# Reshaping an antibody Fv against an ANTAR domain-containing protein

The target was an ANTAR domain-containing protein from an Actinomycetota bacterium, possibly just one domain of it.

Target sequence: MKSTHDDPTLPEDHDEIKREELEALEREVDGLKTALGTRTLIGKAIGLIIEREGVNETEAFEMLKTMSQHTNVRLRDVAARLAQEAQPAGKQEPEAPPP

Starting Fv: VH: DVQLQESGPSLVKPSQTLSLTCSVTGDSVTNLPWSWIRKFPGNRLEYMGYVTYSGDTYYNPSLKSRISITRDTSKNQYYLDLNSVTTEDTATYYCANRAGSYWGQGTLVTVSA VL: DIVLTQSPATLSVTPGNSVSLSCRASQSVGKVLHWYQQKSHESPRLLIKFASTLLSGIPSRFSGSGSGTDFTLSINSVETEDFGMYFCQQHIINSHTFGGGTKLEIK

Modelled complex:
């Protein structure tokens, strides 16, 4: 008769499962915080483009996407750059690349 | 109904400053970003720069050391100053809103000795 | 550094025929490309913004298409008031250039 001394539901295994579930939830929360930060930056960038270009929100988003594609830079990072340039202290004219 | 009108000299000598005025009617000069564009002989258009709602300015890098765009909200006007002009600055100068939906009629400026 | 190349430089057409004007960008401009008309002794007039959006008051015989690097302005059944220069323009955030233009003239 084969003996199975291993119980897959030992107390230590149960605590390991709970800890893994907590770590998964923590990763999900971190992901949601990152997504919210990205949305906030994109919203700020859209507002700056509307103010600078005199365009509507849909047009401003199209301009932001196009800049991301043109520079091969993530949308979030283009948005962050624009938001940083608009800070009152130390504001200066953006330098366009040479033609 | 927004209307734009350029005014200023039609003849400027080399090395002088070209100064133009755009008079805006039908809206406040603070309600749109406003630009200057010029058309050279031979039909080439060049975007020179613009001023935003908040009064910040952005210039074509080819002009950035010579160009200044300012505005006067009490007169509802904005201005172009282009320093150290040469005969290559001979062009028709237009004021327009940044999005390009309103344009002045244009004013020809000749740079000649 | 974005060059807009318009072709042909001159397009001769008999009124009533349809035409297409080409604008090609040296790098992608997404949909941030606009079309202007300029008739003799007039200011430029914005016809189409963001590749395909027709401005209010522009006749429906005008249409725009394209994205990225290749763009087309189409005029169905050209009318005599349509003759003049046509310019494309890109203005992505850090760049703002015009094409060299296409002259539309009577054949």

The site was mostly helical. It included the target's charged E51, R52 and E53, a hydrophobic patch of I49, M63, M67 and L82, and the polar E59, E62, T66 and H70. VH faced the charged stretch, and VL covered the rest. Numbering is sequential along each chain, and antibody residues are marked VH or VL. All complexes were modelled, so structures and binding outcomes alike were predictions, not measurements.

## Step 1: VH P33F/D56T

VH P33 rested against target R52, E53 and G54, while VH D56 formed a salt bridge with target K91. In the prediction, the variant seemed to bind far less strongly than the starting design. It could not be placed reliably; phenylalanine may have crowded the proline's niche, or the lost charge may have mattered.

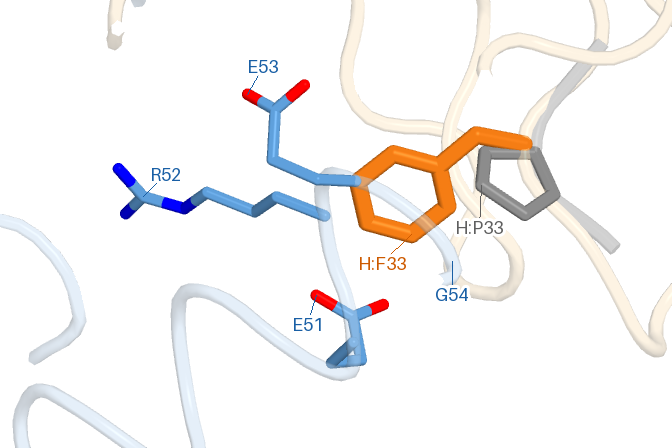
VH P33F, overlaid on the earlier pose near target E51 to G54, with the old side chain gray, the new one orange and target residues blue. In every panel, a dashed line is a polar contact in that particular model; the text follows the consensus of the predictions, so the two can differ.

## Step 2: VH R98S and VL F50H

VH R98 paired with target E53, and VL F50 lay against target E59, E62 and M63. The takeaway was that predicted binding deteriorated sharply. No dependable complex emerged, plausibly because a salt bridge and a hydrophobic ring went together.

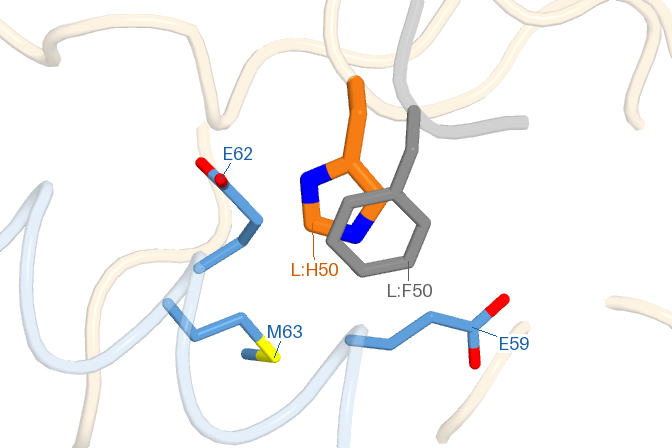
VL F50H beside target E59, E62 and M63.

## Step 3: VH D56S and VL G30S

VH D56 bridged to target K91, whereas VL G30 only grazed target T66 and Q69. These replacements severely compromised predicted affinity, leaving the starting design in place. With the geometry uncertain, I could not separate the loss of charge from the loss of glycine's flexibility.

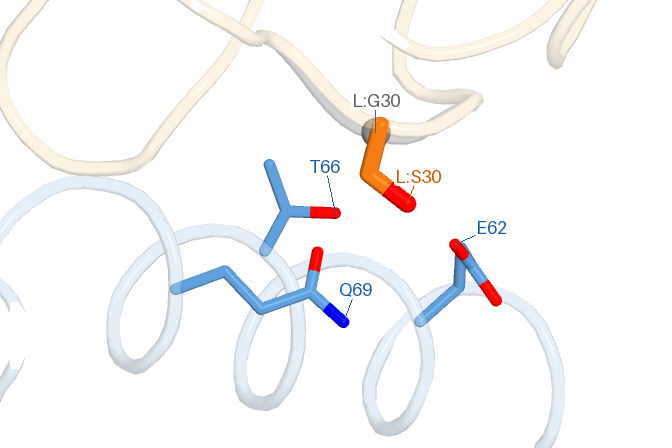
VL G30S, overlaid on the earlier pose near target E62, T66 and Q69.

## Step 4: VH Y53T and VL N94G

VH Y53 leaned on target E51 and made a backbone hydrogen bond to it, while VL N94 brushed target M67 and A96. Predicted binding afterwards was stronger, and both replacements were carried forward.

VH T53 kept the backbone bond and added another hydrogen bond to target E51, and VL G94 lightly touched target R52. Elsewhere, VL Q27 gained a hydrogen bond to target H70, and VH Y58 lost its bond to target R52. A short hydroxyl side chain may have suited the glutamate, though either replacement could have been responsible.

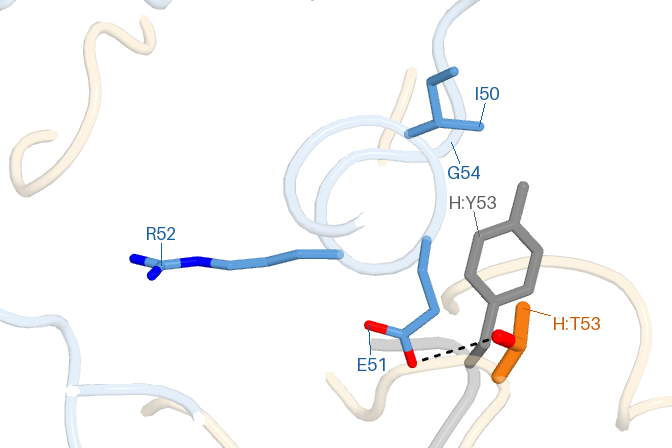
VH Y53T beside target I50, E51, R52 and G54.

## Step 5: VL S28G/K31S

VL S28 made a backbone hydrogen bond to target H70, and VL K31 lay against target E62. The modelled variant seemed to bind about as strongly as the best design so far and was not kept. VL G28 preserved the bond, which needed no side chain, and VL S31 hydrogen-bonded to target E62, apparently an even trade.

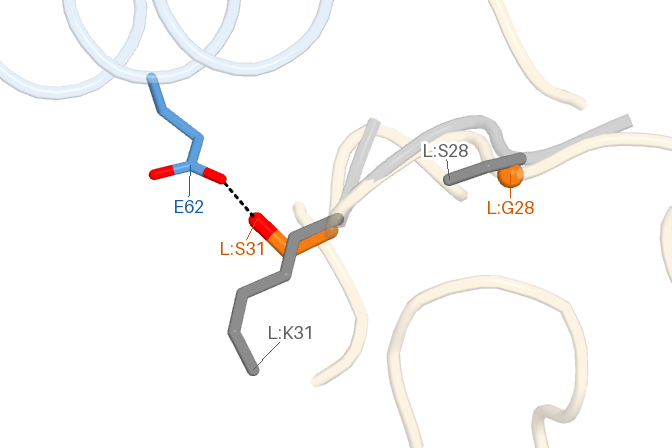
VL S28G/K31S with target E62.

## Step 6: VH P33I/T52V and VL F50I

VH P33 contacted target R52 to G54, VH T52 met target R52, and VL F50 covered target V55, E59, E62 and M63. The upshot was a steep fall in predicted binding. No trustworthy pose remained, perhaps because branched side chains fitted poorly where rings had sat.

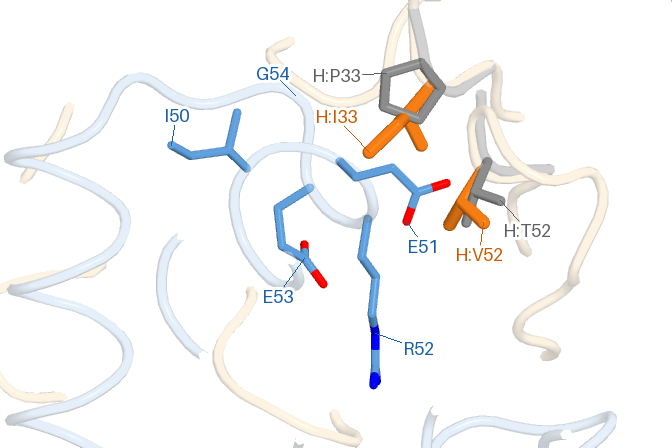
VH P33I/T52V, overlaid on the earlier pose near target I50 to G54.

## Step 7: VH P33I/Y58Q and VL I93V

VH P33 sat against target R52 to G54, VH Y58 against target R52, E93 and P94, and VL I93 against target I49 and M67. The replacements greatly reduced expected affinity. The complex was unresolved, but packing may have suffered under both chains at once.

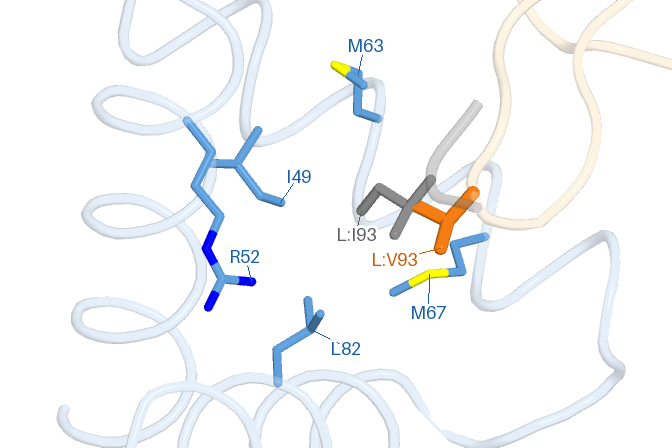
VL I93V among target I49, R52, M63, M67 and L82.

## Step 8: VH R98T and VL K49S/G94P

VH R98 and VL K49 formed salt bridges with target E53 and E59 respectively, while VL G94 grazed target R52. Computed binding afterwards was weaker.

VH T98 and VL S49 scarcely reached those glutamates, and VL P94 had no stable contact. Despite some new contacts nearby, VL H91, I92 and I93 lost their packing with target M63, H70 and I49 respectively. Lost charge pairing and a proline-altered CDR-L3 were both plausible causes.

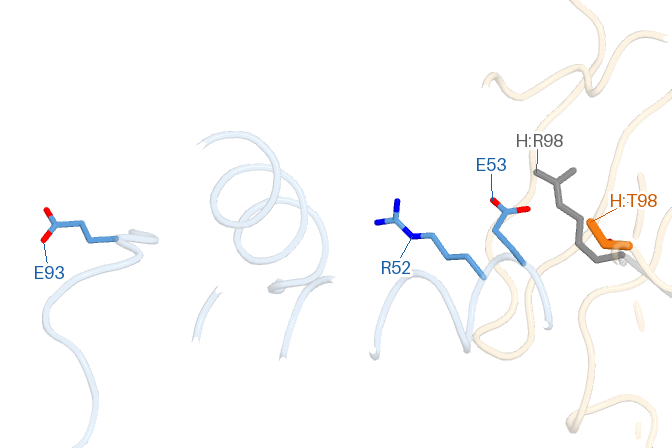
VH R98T beside target R52, E53 and E93.

## Step 9: VH A99P and VL G30K

VH A99 skimmed target E53 and G54, as VL G30 did target T66. This variant seemed, by prediction, to bind less strongly than the best design so far. VH P99 remained peripheral, and VL K30 reached target K65, T66 and Q69. However, target H70 lost its bond with VL S28 and its packing with VL I92, which may have outweighed the gains.

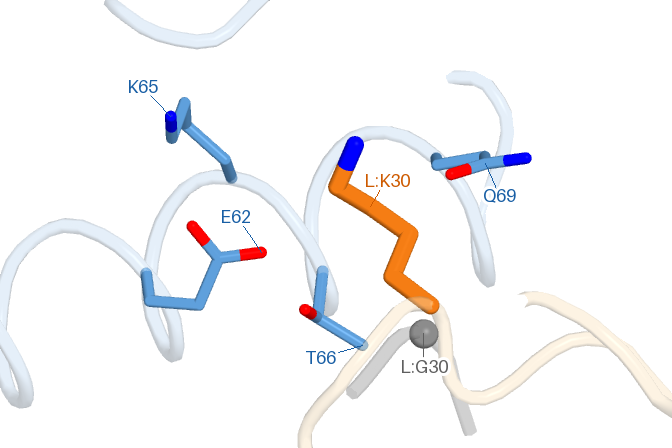
VL G30K beside target E62, K65, T66 and Q69.

## Step 10: VH T52Y/Y59H

VH T52 rested on target R52, and VH Y59 had no lasting target contact. The takeaway here was that modelled binding deteriorated. VH Y52 still met target R52 and VH H59 stayed clear, so the contacts did not explain the decline.

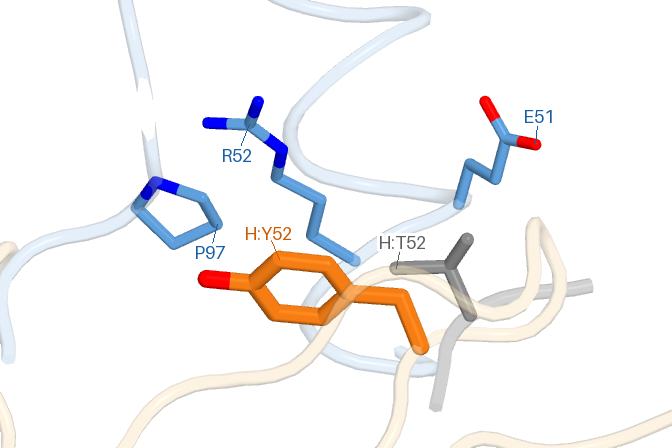
VH T52Y beside target E51, R52 and P97.

## Step 11: VL V32T/S95P

VL V32 nestled against target M63 and T66, while VL S95 made no stable contact. The pair compromised predicted affinity. VL T32 retained only target M63, and CDR-L3 rearranged its contacts, losing the same ones as in step 8. Added polarity beside the methionine, or another proline in that loop, may have been to blame.

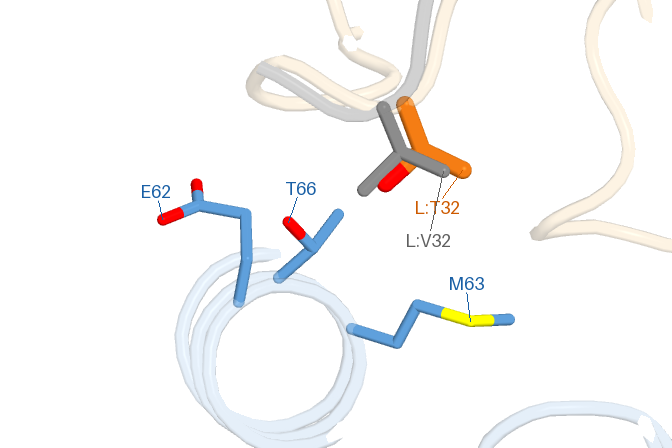
VL V32T beside target E62, M63 and T66.

## Step 12: VH Y50Q and VL V32L

VH Y50 lay against target R52 and hydrogen-bonded to it and to E53, while VL V32 touched target M63 and T66. Predicted binding after these replacements was stronger, and both were carried forward.

VH Q50 hydrogen-bonded to the backbone of target R52, and VL L32 extended its reach to target E62, which VL K31 and F50 no longer packed against. VL H91 gained packing with target E53, while VL K49 lost its packing with target E59. The slimmer glutamine may have fitted the charged stretch better, but its effect was not isolated.

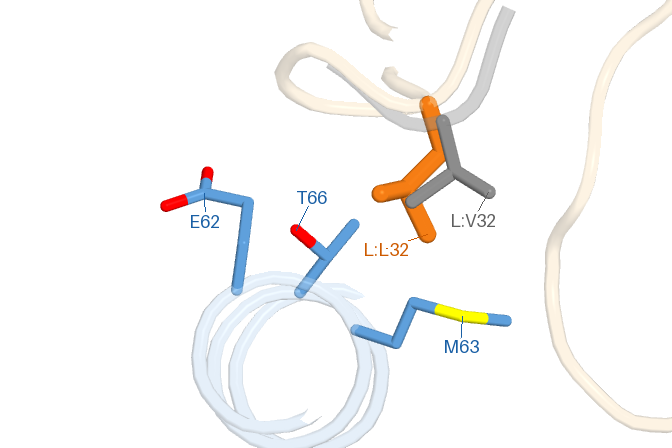
VL V32L beside target E62, M63 and T66.

## Step 13: VH P33K/A99N and VL S28T

VH P33 abutted target R52 to G54, VH A99 brushed target E53 and G54, and VL S28 held its backbone bond to target H70. The variant seemed to bind far less strongly in the model than the best design so far. Its placement was unreliable, and losing the compact, rigid proline was again a suspect.

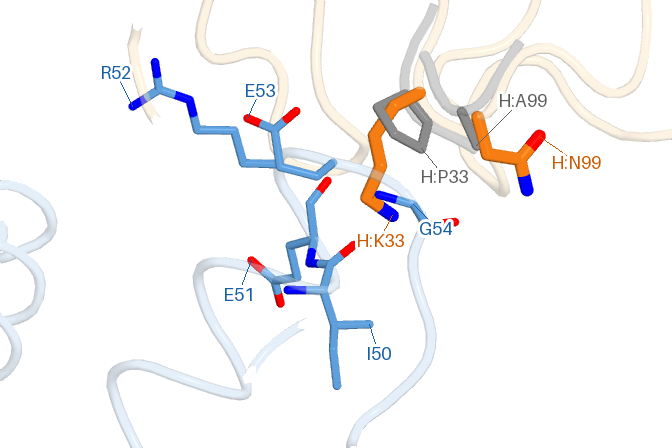
VH P33K/A99N, overlaid on the earlier pose near target I50 to G54.

## Step 14: VL K31S/L32V/L33F

VL K31 now only grazed target E62, VL L32 covered target E62, M63 and T66, and VL L33 had no persistent contact. The upshot was that predicted binding held steady, and the variant was not adopted.

VL S31 hydrogen-bonded to target E62, VL V32 withdrew from it, and VL F33 stayed off the target. VL I93 gained target L82, perhaps offsetting lost packing of VL I2 with target H70 and VL H91 with target E53.

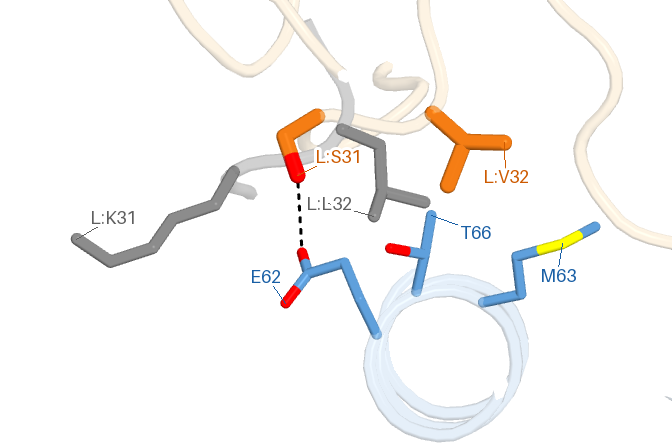
VL K31S/L32V beside target E62, M63 and T66.

## Step 15: VL L32V/L33F/H91F

VL L32 again covered target E62, M63 and T66, with VL L33 out of contact. VL H91 touched target E53 and M63 and hydrogen-bonded to the glutamate. The replacements boosted predicted affinity, and all were carried forward.

VL F91 kept only target M63, while VL V32, F33, I93 and I2 behaved as in step 14. That comparison pointed to VL H91F, plausibly because a nonpolar ring suits methionine, although the two variants also differed at VL position 31.

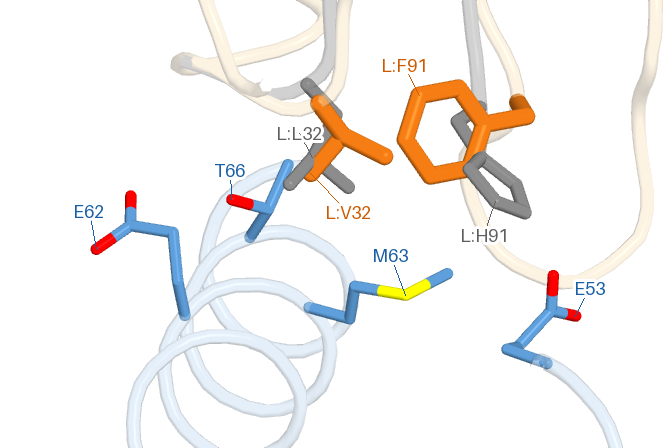
VL L32V/H91F near target E53, E62, M63 and T66, with the old binder overlaid on the new pose.

## Step 16: VH T57P/R98M and VL G30K

VH R98 formed its salt bridge with target E53, while VH T57 and VL G30 lightly touched target K91 and T66 respectively. Computed binding afterwards was far weaker. The pose shifted, none of the new residues held a stable contact, and VH S54 lost its hydrogen bonds and packing with target E51. Removing the charge or constraining CDR-H2 with proline may have dislodged VH.

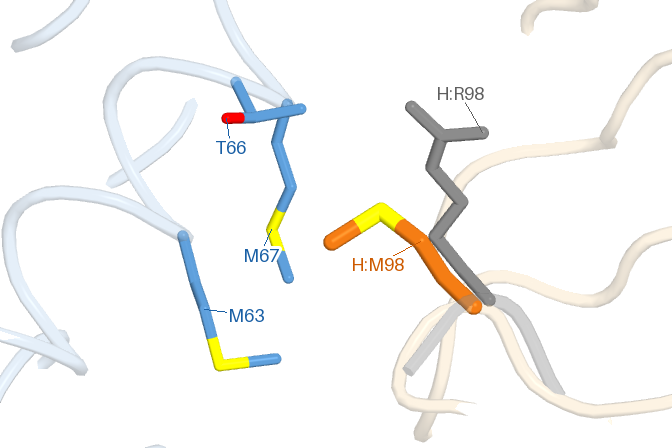
VH R98M with target M63, T66 and M67, the old binder overlaid on the new pose.

## Step 17: VH P33I/Y58F and VL V29F

VH P33 lay against target R52 to G54, VH Y58 met target R52, and VL V29 skimmed target T66. In the prediction, this variant seemed to bind far less strongly than the best design so far. No credible pose emerged; the missing proline or extra bulk in CDR-L1 could have contributed.

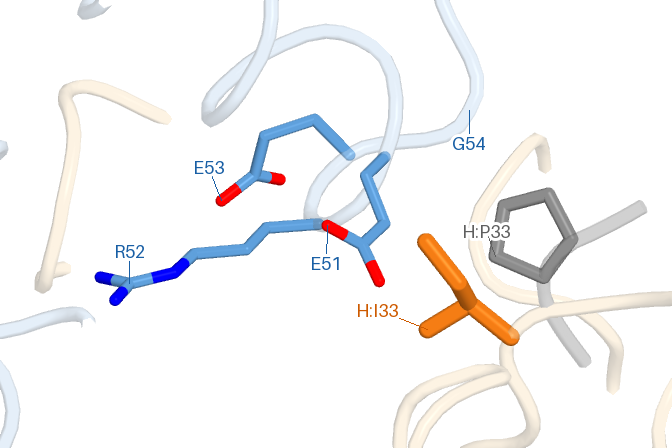
VH P33I beside target E51, R52, E53 and G54.

## The resulting design

The best design overall came from step 15 and carried VH Y50Q/Y53T and VL L33F/H91F/N94G, with VL V32 restored. Its predicted binding was far better than that of the start, and its interface was modelled with moderate confidence.

Final Fv: VH: DVQLQESGPSLVKPSQTLSLTCSVTGDSVTNLPWSWIRKFPGNRLEYMGQVTTSGDTYYNPSLKSRISITRDTSKNQYYLDLNSVTTEDTATYYCANRAGSYWGQGTLVTVSA VL: DIVLTQSPATLSVTPGNSVSLSCRASQSVGKVFHWYQQKSHESPRLLIKFASTLLSGIPSRFSGSGSGTDFTLSINSVETEDFGMYFCQQFIIGSHTFGGGTKLEIK

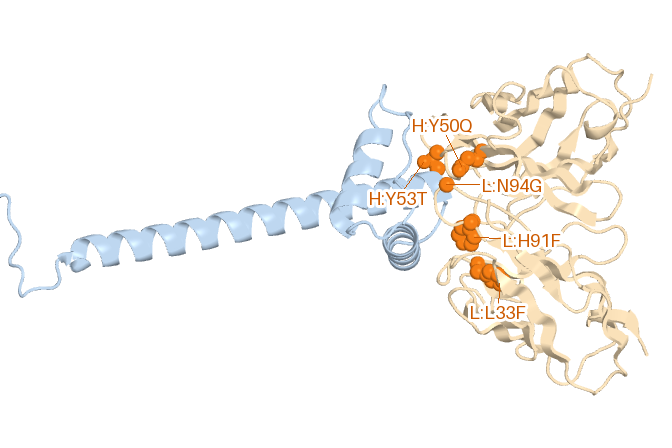
The final complex, with the target pale blue, the binder pale orange and side chains that differ from the start as orange spheres.

## What this target wants from a binder

Along target E51 to G54, the predictions favored compact VH P33, small polar residues at VH 52 to 54, and VH Q50 and Y58 around target R52. They also favored positive partners for the glutamates, VH R98 for target E53 and VL K49 for target E59. Around target M63 they preferred nonpolar side chains: valine or leucine at VL 32, phenylalanine at VL 50 and 91, and isoleucine at VL 93. VL Q27, the backbone at VL 28 and VL I92 held target H70, while VL 31 tolerated lysine or serine.

Predicted binding fell in every variant that replaced VH P33, T52, D56, Y58 or R98, replaced VL G30 or F50, or introduced a proline. Those changes always came with others, so the predictions argued for avoiding them without establishing the cost of any one alone.